# Side-chain recognition between a minibinder and a BAR domain-containing protein

The target is a BAR domain-containing protein from Hymenoptera.

Target sequence: MTWNPLKKNYLTQRPTSAPPLLSYAEDKELDVVVQKLIYVESAIRKLIKEMKKYIGALTNLDRADQRLSTNLINCGLAQNNDECRRIVEEYYSVATQVGKNVQEISNLCHKTFIEPLKKFRNEFITIAAAIAKREDLVTTWKYVYNRVKKLQEKKDKTANHIAKLERERRAEETAAKELKTIHAQLLTELPTFLGKRLEYINPSIHAVIMIQLNYYGHATQLYTQLMPIKYSSEFTSNTIVPEEEHQRVINTELNRLRALTIVKDH

Starting minibinder: SFKEWSKKWFQELVGELFLKIIENFPNQPFSRRLVFSFYELSKSEGQEEFFLKLAEDYLKKYPEDTRASRALREILESRR

This is the structural model for those sequences.
Amino acid sequence: MTWNPLKKNYLTQRPTSAPPLLSYAEDKELDVVVQKLIYVESAIRKLIKEMKKYIGALTNLDRADQRLSTNLINCGLAQNNDECRRIVEEYYSVATQVGKNVQEISNLCHKTFIEPLKKFRNEFITIAAAIAKREDLVTTWKYVYNRVKKLQEKKDKTANHIAKLERERRAEETAAKELKTIHAQLLTELPTFLGKRLEYINPSIHAVIMIQLNYYGHATQLYTQLMPIKYSSEFTSNTIVPEEEHQRVINTELNRLRALTIVKDH
Amino acid sequence: SFKEWSKKWFQELVGELFLKIIENFPNQPFSRRLVFSFYELSKSEGQEEFFLKLAEDYLKKYPEDTRASRALREILESRR
Repeated sequence: MTWNPLKKNYLTQRPTSAPPLLSYAEDKELDVVVQKLIYVESAIRKLIKEMKKYIGALTNLDRADQRLSTNLINCGLAQNNDECRRIVEEYYSVATQVGKNVQEISNLCHKTFIEPLKKFRNEFITIAAAIAKREDLVTTWKYVYNRVKKLQEKKDKTANHIAKLERERRAEETAAKELKTIHAQLLTELPTFLGKRLEYINPSIHAVIMIQLNYYGHATQLYTQLMPIKYSSEFTSNTIVPEEEHQRVINTELNRLRALTIVKDH
Repeated sequence: SFKEWSKKWFQELVGELFLKIIENFPNQPFSRRLVFSFYELSKSEGQEEFFLKLAEDYLKKYPEDTRASRALREILESRR
């Protein structure tokens, strides 16, 4: 195993404070949202990892089913019973057919769960970049803010000093405006994104359920073929029997019963 | 955008998966519940019109009376 993109979040950097430009409450509010987003990305990474493990577990189950059915055919316990031999051979055929569906499940789980969760997780690259840009602006503003403070502490009244102070004050104002702008944007956009996480994840959850219904439904139909009575054919039918045919079958069975000597006054 | 991708993905993959299941299992005990469950999911995802079109197309292609087709007809009729 070499590189694994699921080992680490894209979003790892927490926003830092910028007093006195940003209040404690303003900085805290952003940090809380970012912490929640970091948790959400971690949960998505775990869900992708666990789905890959689930697919692997299905593959291992198929292998065990093939080994069980093969061993039943080859063990010789059914040699002296043609009915038992036929059932064991049909069991092997059913197990093989059920196993073919595992490749389809793997493809469906990738397309309907893993890929969309990876796609959703890619939004965290953009979020991480936006947080990094904010942190760069914090650094820039702090640097200019401190330079302005130092220049204001000097008792120099020369034209050169006054001009330098005014240039640095304008730079500080520009940096402060840029930082406030991105901070306000993040406080608007990030809570909205966080609040809609389930809209993006719910269809994948439903897809997993539908994939499992398809697999277990197909498996049920196939294993039902091993049942020895005619009633079992109803589990393999996907159509409603036409009423005319149903009545014909009932009438046939009723006529057979009426022919029996034990049914009197009928 | 992700929102645009998600809408297309829902229709082309999740909707196709639903359609595949009701085509394969139109008359199983779970078929009715699956239809109503997918309808509710489609509504919550802003995809109700997509579901209604899919239902109409299914009933046109599969005129047989099944648990899936009855559920789809019930949903279409409730929209009047």

All structures and effects on binding described here are computed predictions, not measurements.

## The first and second binder helices

The first design combines Ser6Ala, in binder helix 1, with Glu45Gln, in helix 2. Ser6 only grazes the target's Tyr200, while Glu45 rests against its Pro203. Judged against the starting sequence, the predicted effect on binding is a large improvement.

Ala6 makes no lasting contact. Gln45 stays on Pro203 and adds a hydrogen bond to the backbone of target Glu199, and farther away binder Asn24 gains one to target His218. An amide can donate a hydrogen bond where a carboxylate cannot, which may contribute, although the two substitutions are not tested separately. Both are carried forward in the current lead.

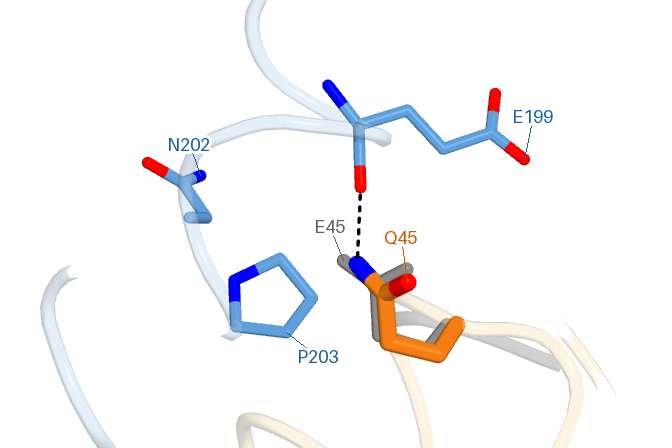
Glu45Gln beside target Glu199, Asn202 and Pro203, with the old side chain in gray, the new one in orange and target residues in blue. Dashes in these pictures mark polar contacts in a single prediction; the text counts only contacts that most of the models share.

The next design pairs Ile21Leu with Leu41Asn. Ile21, in helix 1, touches target Met210 and Asn214, and Leu41, in helix 2, lies against target Asn202, Pro203 and His206. Per the model, the pair probably impairs recognition severely, and it is set aside.

Leu21 keeps both partners and also reaches target Leu213, whereas Asn41 retains only His206. A polar amide plausibly covers this patch less well than leucine, but the altered branching at position 21 could also carry a cost.

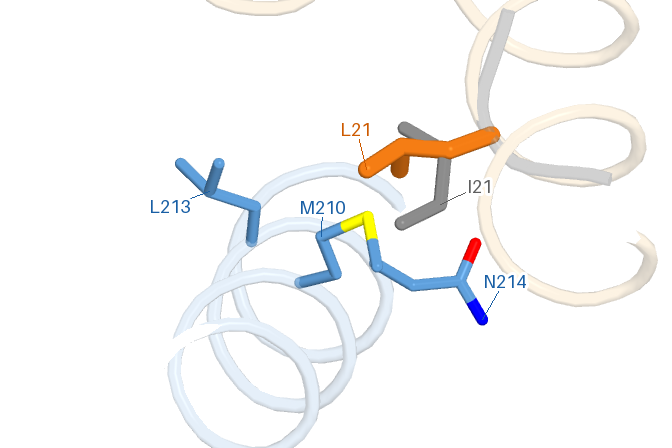
Ile21Leu with target Met210, Leu213 and Asn214.

Trp5Asp comes together with Arg67Tyr. Trp5, early in helix 1, lies over target Pro116 and Lys119, and Arg67, in helix 4, just brushes target Ile240. Next to the current lead, this variant is predicted to bind far worse, so the lead stands.

Asp5 forms a salt bridge with Lys119 but leaves Pro116, and Tyr67 settles against Ile240. Binder Phe2 trades target Lys119 and Phe120 for Arg197, binder Trp9 loses its hydrogen bond to the backbone of target Lys111, and binder Asn27 meets target Asn238. The ion pair may be poor compensation for a broad aromatic surface, though the tyrosine's share in the loss is unknown.

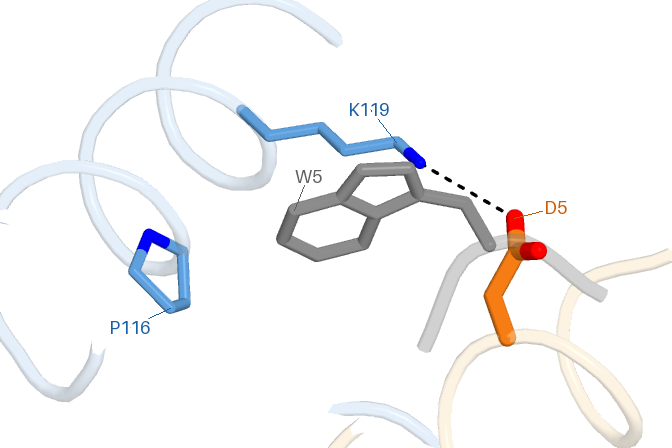
Trp5Asp with target Pro116 and Lys119.

## The helical surface around target Pro203 and Met210

Phe10Arg replaces a helix 1 ring that sits against target Pro203. Once it is introduced, the modelled interaction weakens sharply, and Phe10 is retained.

Arg10 still touches Pro203. Binder Trp9 and Gln45 gain packing with target Ser204 and Glu199, respectively, while binder Asn24 parts from target His218. Proline offers a nonpolar ring that pairs well with aromatic faces, and a flexible, charged side chain is probably a poor match for it.

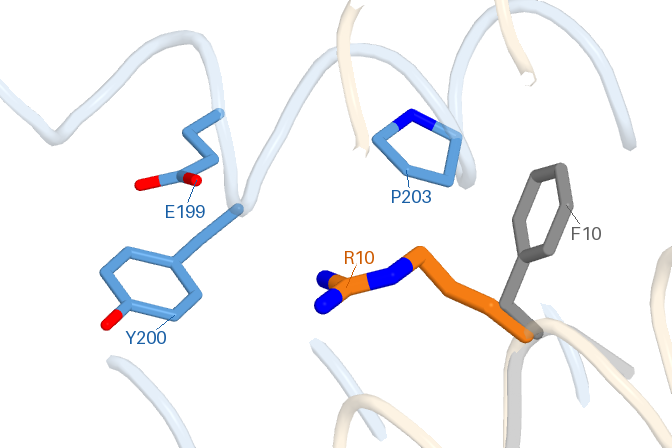
Phe10Arg with target Glu199, Tyr200 and Pro203.

Another design joins Leu17Pro to Ser37Glu. Leu17, in helix 1, nestles among target Ala207, Met210 and Ile211, while Ser37, in helix 2, has marginal contact with target His206. After these substitutions, the binder is expected to show a large loss in affinity relative to the current lead, and neither is kept.

The model cannot place this binder reliably, so its contacts cannot be read. Proline lacks the backbone NH that a helix needs and may distort helix 1 where it meets a hydrophobic patch. The added charge at position 37 could also play a part.

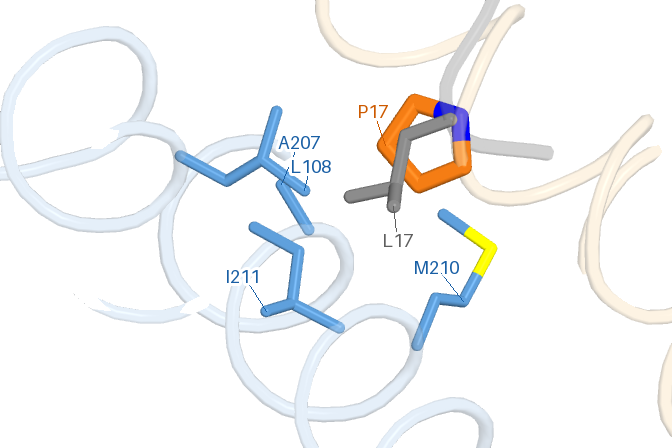
Leu17Pro with target Leu108, Ala207, Met210 and Ile211.

## The amino-terminal end of helix 1

Lys3Met removes a binder charge that lies close to the like charge of target Lys196. For this variant, the predicted strength of binding stays about the same, and the lead keeps Lys3.

Met3 leans on target Tyr200 and binder Phe2 picks up target Arg197, but binder Asn24 loses its hydrogen bond to target His218. The repulsion between the lysines may be mild, or the gains and losses may cancel.

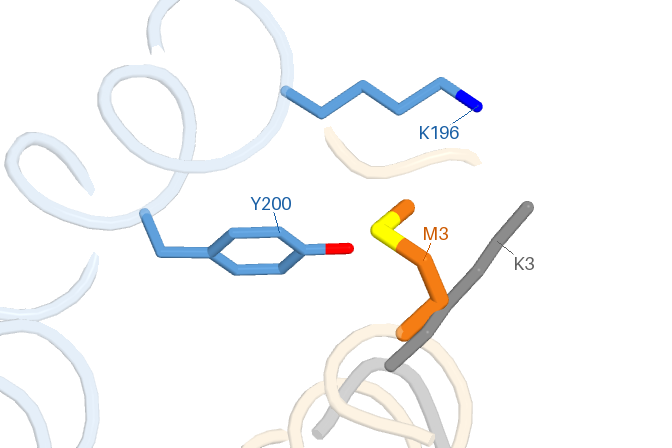
Lys3Met with target Lys196 and Tyr200.

Trp5Phe exchanges the indole that spans target Pro116 and Lys119 for a single ring. Its computed effect on binding, judged against the current lead, is a reduction, and it is not adopted.

Phe5 holds on to Lys119 but no longer reaches Pro116. Aromatic character alone seems insufficient here: the position probably needs the breadth of tryptophan to cover both residues.

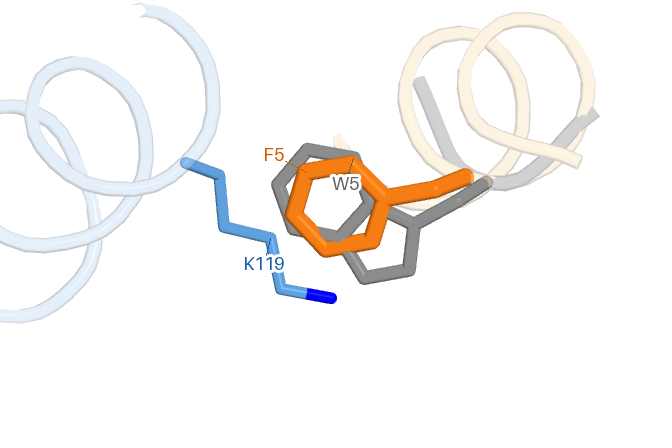
Trp5Phe beside target Lys119, with the old binder laid onto the new pose.

Phe2Ala alters a binder residue that touches target Lys119, Phe120, Glu123 and Tyr200. According to the model, it probably impairs recognition greatly, so Phe2 stays.

Ala2 has no steady partner. The hydrogen bonds from binder Asn24 and Gln45 disappear as well, and binder Lys3 is no longer near target Lys196. The phenyl ring bridges two helical stretches of the target, and these distant changes suggest that it helps to seat the whole binder.

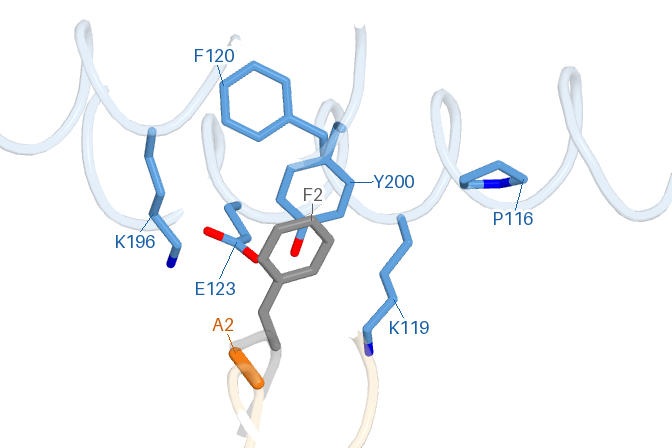
Phe2Ala with target Pro116, Lys119, Phe120, Glu123, Lys196 and Tyr200.

## Around target Glu199 and Lys119

Gln45Lys changes the helix 2 residue that touches target Pro203 and hydrogen-bonds to the backbone of target Glu199. Compared with the current lead, the variant is predicted to bind much worse, and it is dropped.

Lys45 preserves both interactions, so the local contacts do not explain the result. Elsewhere, binder Phe2 exchanges target Lys119 and Phe120 for Arg197, and binder Trp9 loses its hydrogen bond to target Lys111. The longer, charged side chain may shift how helix 1 sits.

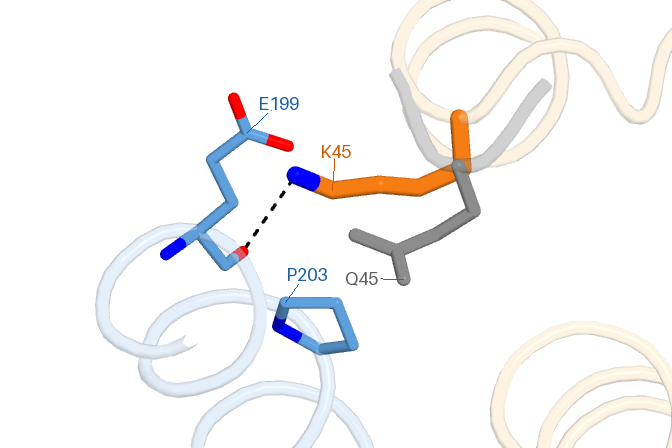
Gln45Lys with target Glu199 and Pro203.

Trp5Glu returns to the binder tryptophan over target Pro116 and Lys119. With this substitution in place, the predicted interaction weakens, leaving the lead unchanged.

Glu5 makes a salt bridge with Lys119 but misses Pro116, and binder Phe2 again leaves target Lys119 and Phe120 for Arg197. Aspartate, phenylalanine and glutamate at position 5 all give up the proline contact, which suggests that covering this surface matters more than pairing with the lysine's charge.

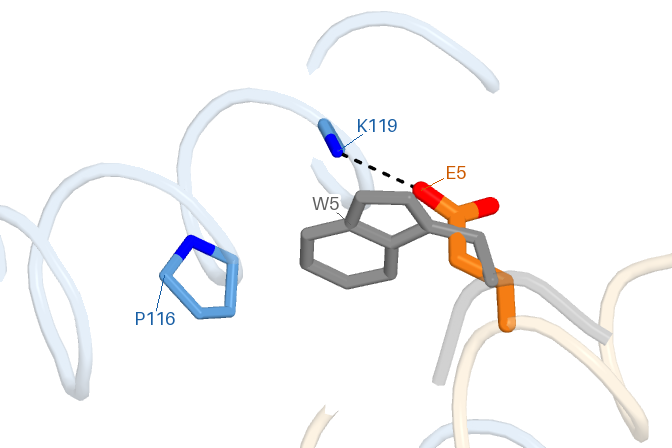
Trp5Glu with target Pro116 and Lys119.

## Along helix 1 to the adjoining loop

Trp9Ala is combined with Phe25Ala. Trp9 hydrogen-bonds to the backbone of target Lys111 and contacts Thr112, Pro116 and Pro203. Phe25, in the loop after helix 1, covers target Gly217, His218 and Gln221. For this variant, the computed strength of binding shrinks drastically, and the lead keeps both rings.

No dependable arrangement of the complex emerges. Removing large side chains from two separate patches probably leaves too little complementary surface, but the loss cannot be divided between them.

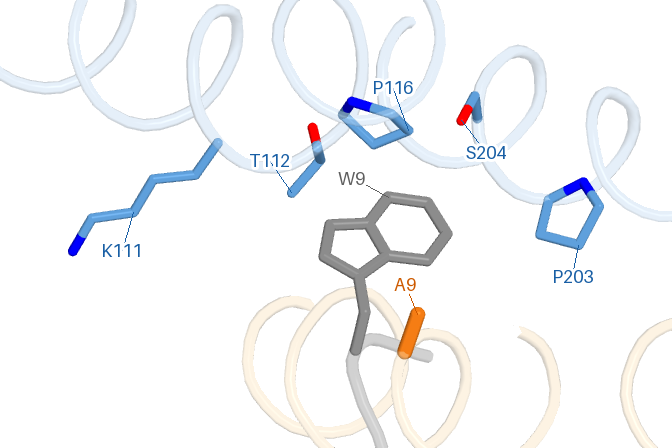
Trp9Ala with target Lys111, Thr112, Pro116, Pro203 and Ser204.

Leu13Glu places an acid where a helix 1 leucine rests against target Lys111. After this substitution, the binder is expected to gain affinity over the current lead, and the design takes its place.

Glu13 still lies against Lys111, with no salt bridge evident, so the contacts alone do not account for the gain. Plausibly, its methylene groups preserve the packing while its carboxylate suits the nearby positive charge and the solvent better than leucine does.

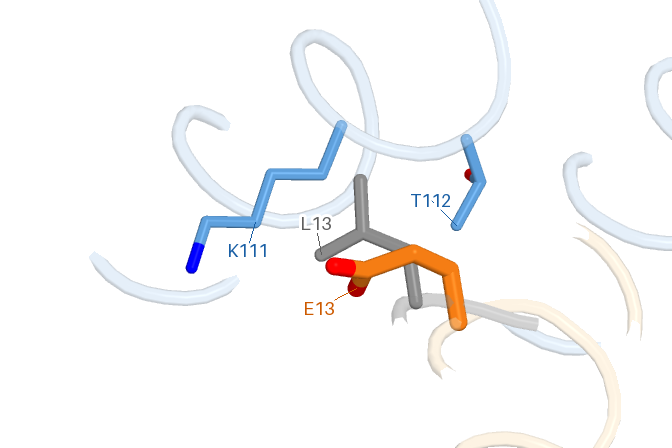
Leu13Glu with target Lys111 and Thr112.

Phe10Trp, made in the lead that now carries Glu13, enlarges the binder ring facing target Pro203. The model indicates that it probably impairs recognition badly, and it is not carried forward.

The predicted placement is too uncertain to assign contacts, though the indole may simply be too bulky. Since arginine also fares poorly here, the site seems to select for both the size and the nonpolar character of phenylalanine.

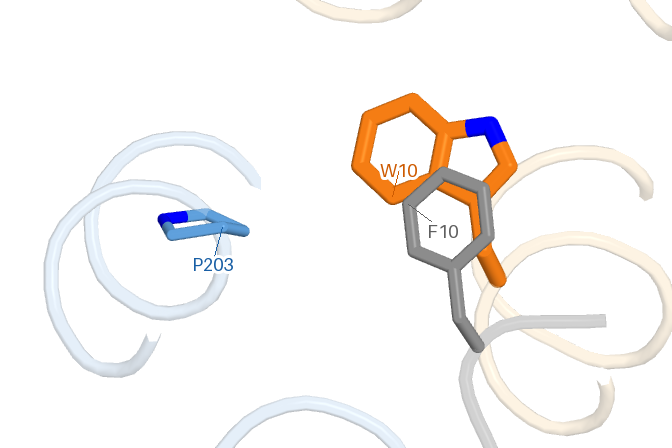
Phe10Trp with target Pro203.

Ile21Val shortens by one carbon the binder side chain that meets target Met210 and Asn214. Next to the current lead, this variant is predicted to bind better, and the substitution is kept.

Val21 retains both contacts, and binder Asn24, about a helical turn away, gains a hydrogen bond to Asn214. Valine preserves the β-branching of isoleucine, unlike the leucine tried earlier alongside Leu41Asn, and its smaller volume may let the two asparagines approach each other.

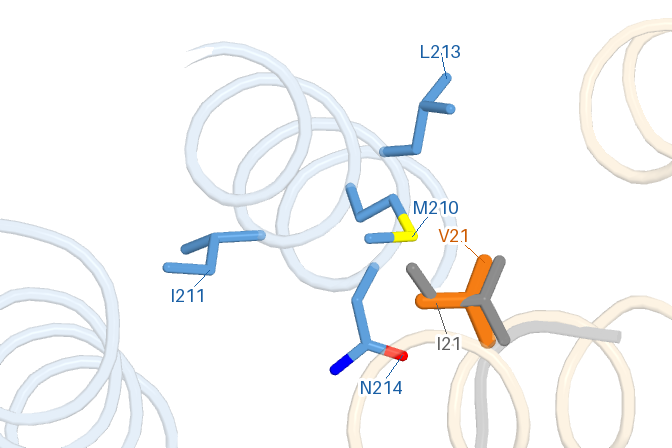
Ile21Val with target Met210, Ile211, Leu213 and Asn214.

## The interface as a whole

The best design of the series carries Ser6Ala, Leu13Glu, Ile21Val and Glu45Gln. It is predicted to bind far better than the starting sequence, and its interface is modelled with confidence.

Final minibinder: SFKEWAKKWFQEEVGELFLKVIENFPNQPFSRRLVFSFYELSKSQGQEEFFLKLAEDYLKKYPEDTRASRALREILESRR

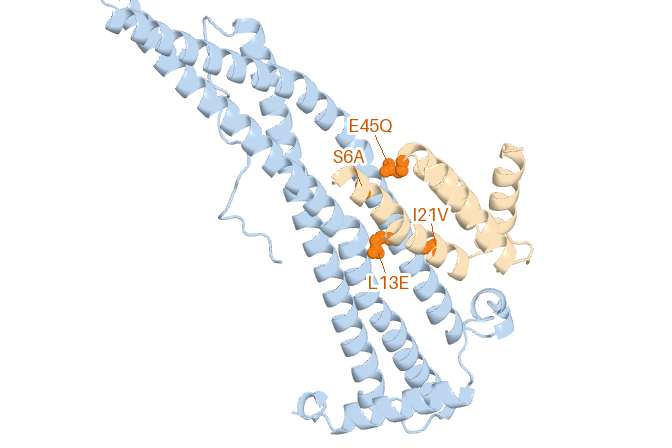
The whole final complex, with the target in pale blue, the binder in pale orange and the side chains that differ from the start as orange spheres.

The predictions favor a binder that lays a closely fitted aromatic and aliphatic face along the target's helices. Single substitutions give the clearest support for Phe2 between target Phe120 and Tyr200, Trp5 across target Pro116 and Lys119, and Phe10 on target Pro203. Binder Trp9, Leu17, Phe25 and Leu41 also appear to carry the interface, although the evidence for them comes from contacts and paired substitutions.

Around this nonpolar face, the model prefers a compact valine at binder position 21, glutamate at 13 beside target Lys111, and a neutral glutamine at 45, introduced together with alanine at 6. Position 3 accepts either lysine or methionine. The predictions argue against shrinking the rings at 2 and 5, enlarging the one at 10, trading the rings at 5 or 10 for charged groups, placing lysine at 45 and, probably, putting proline within helix 1.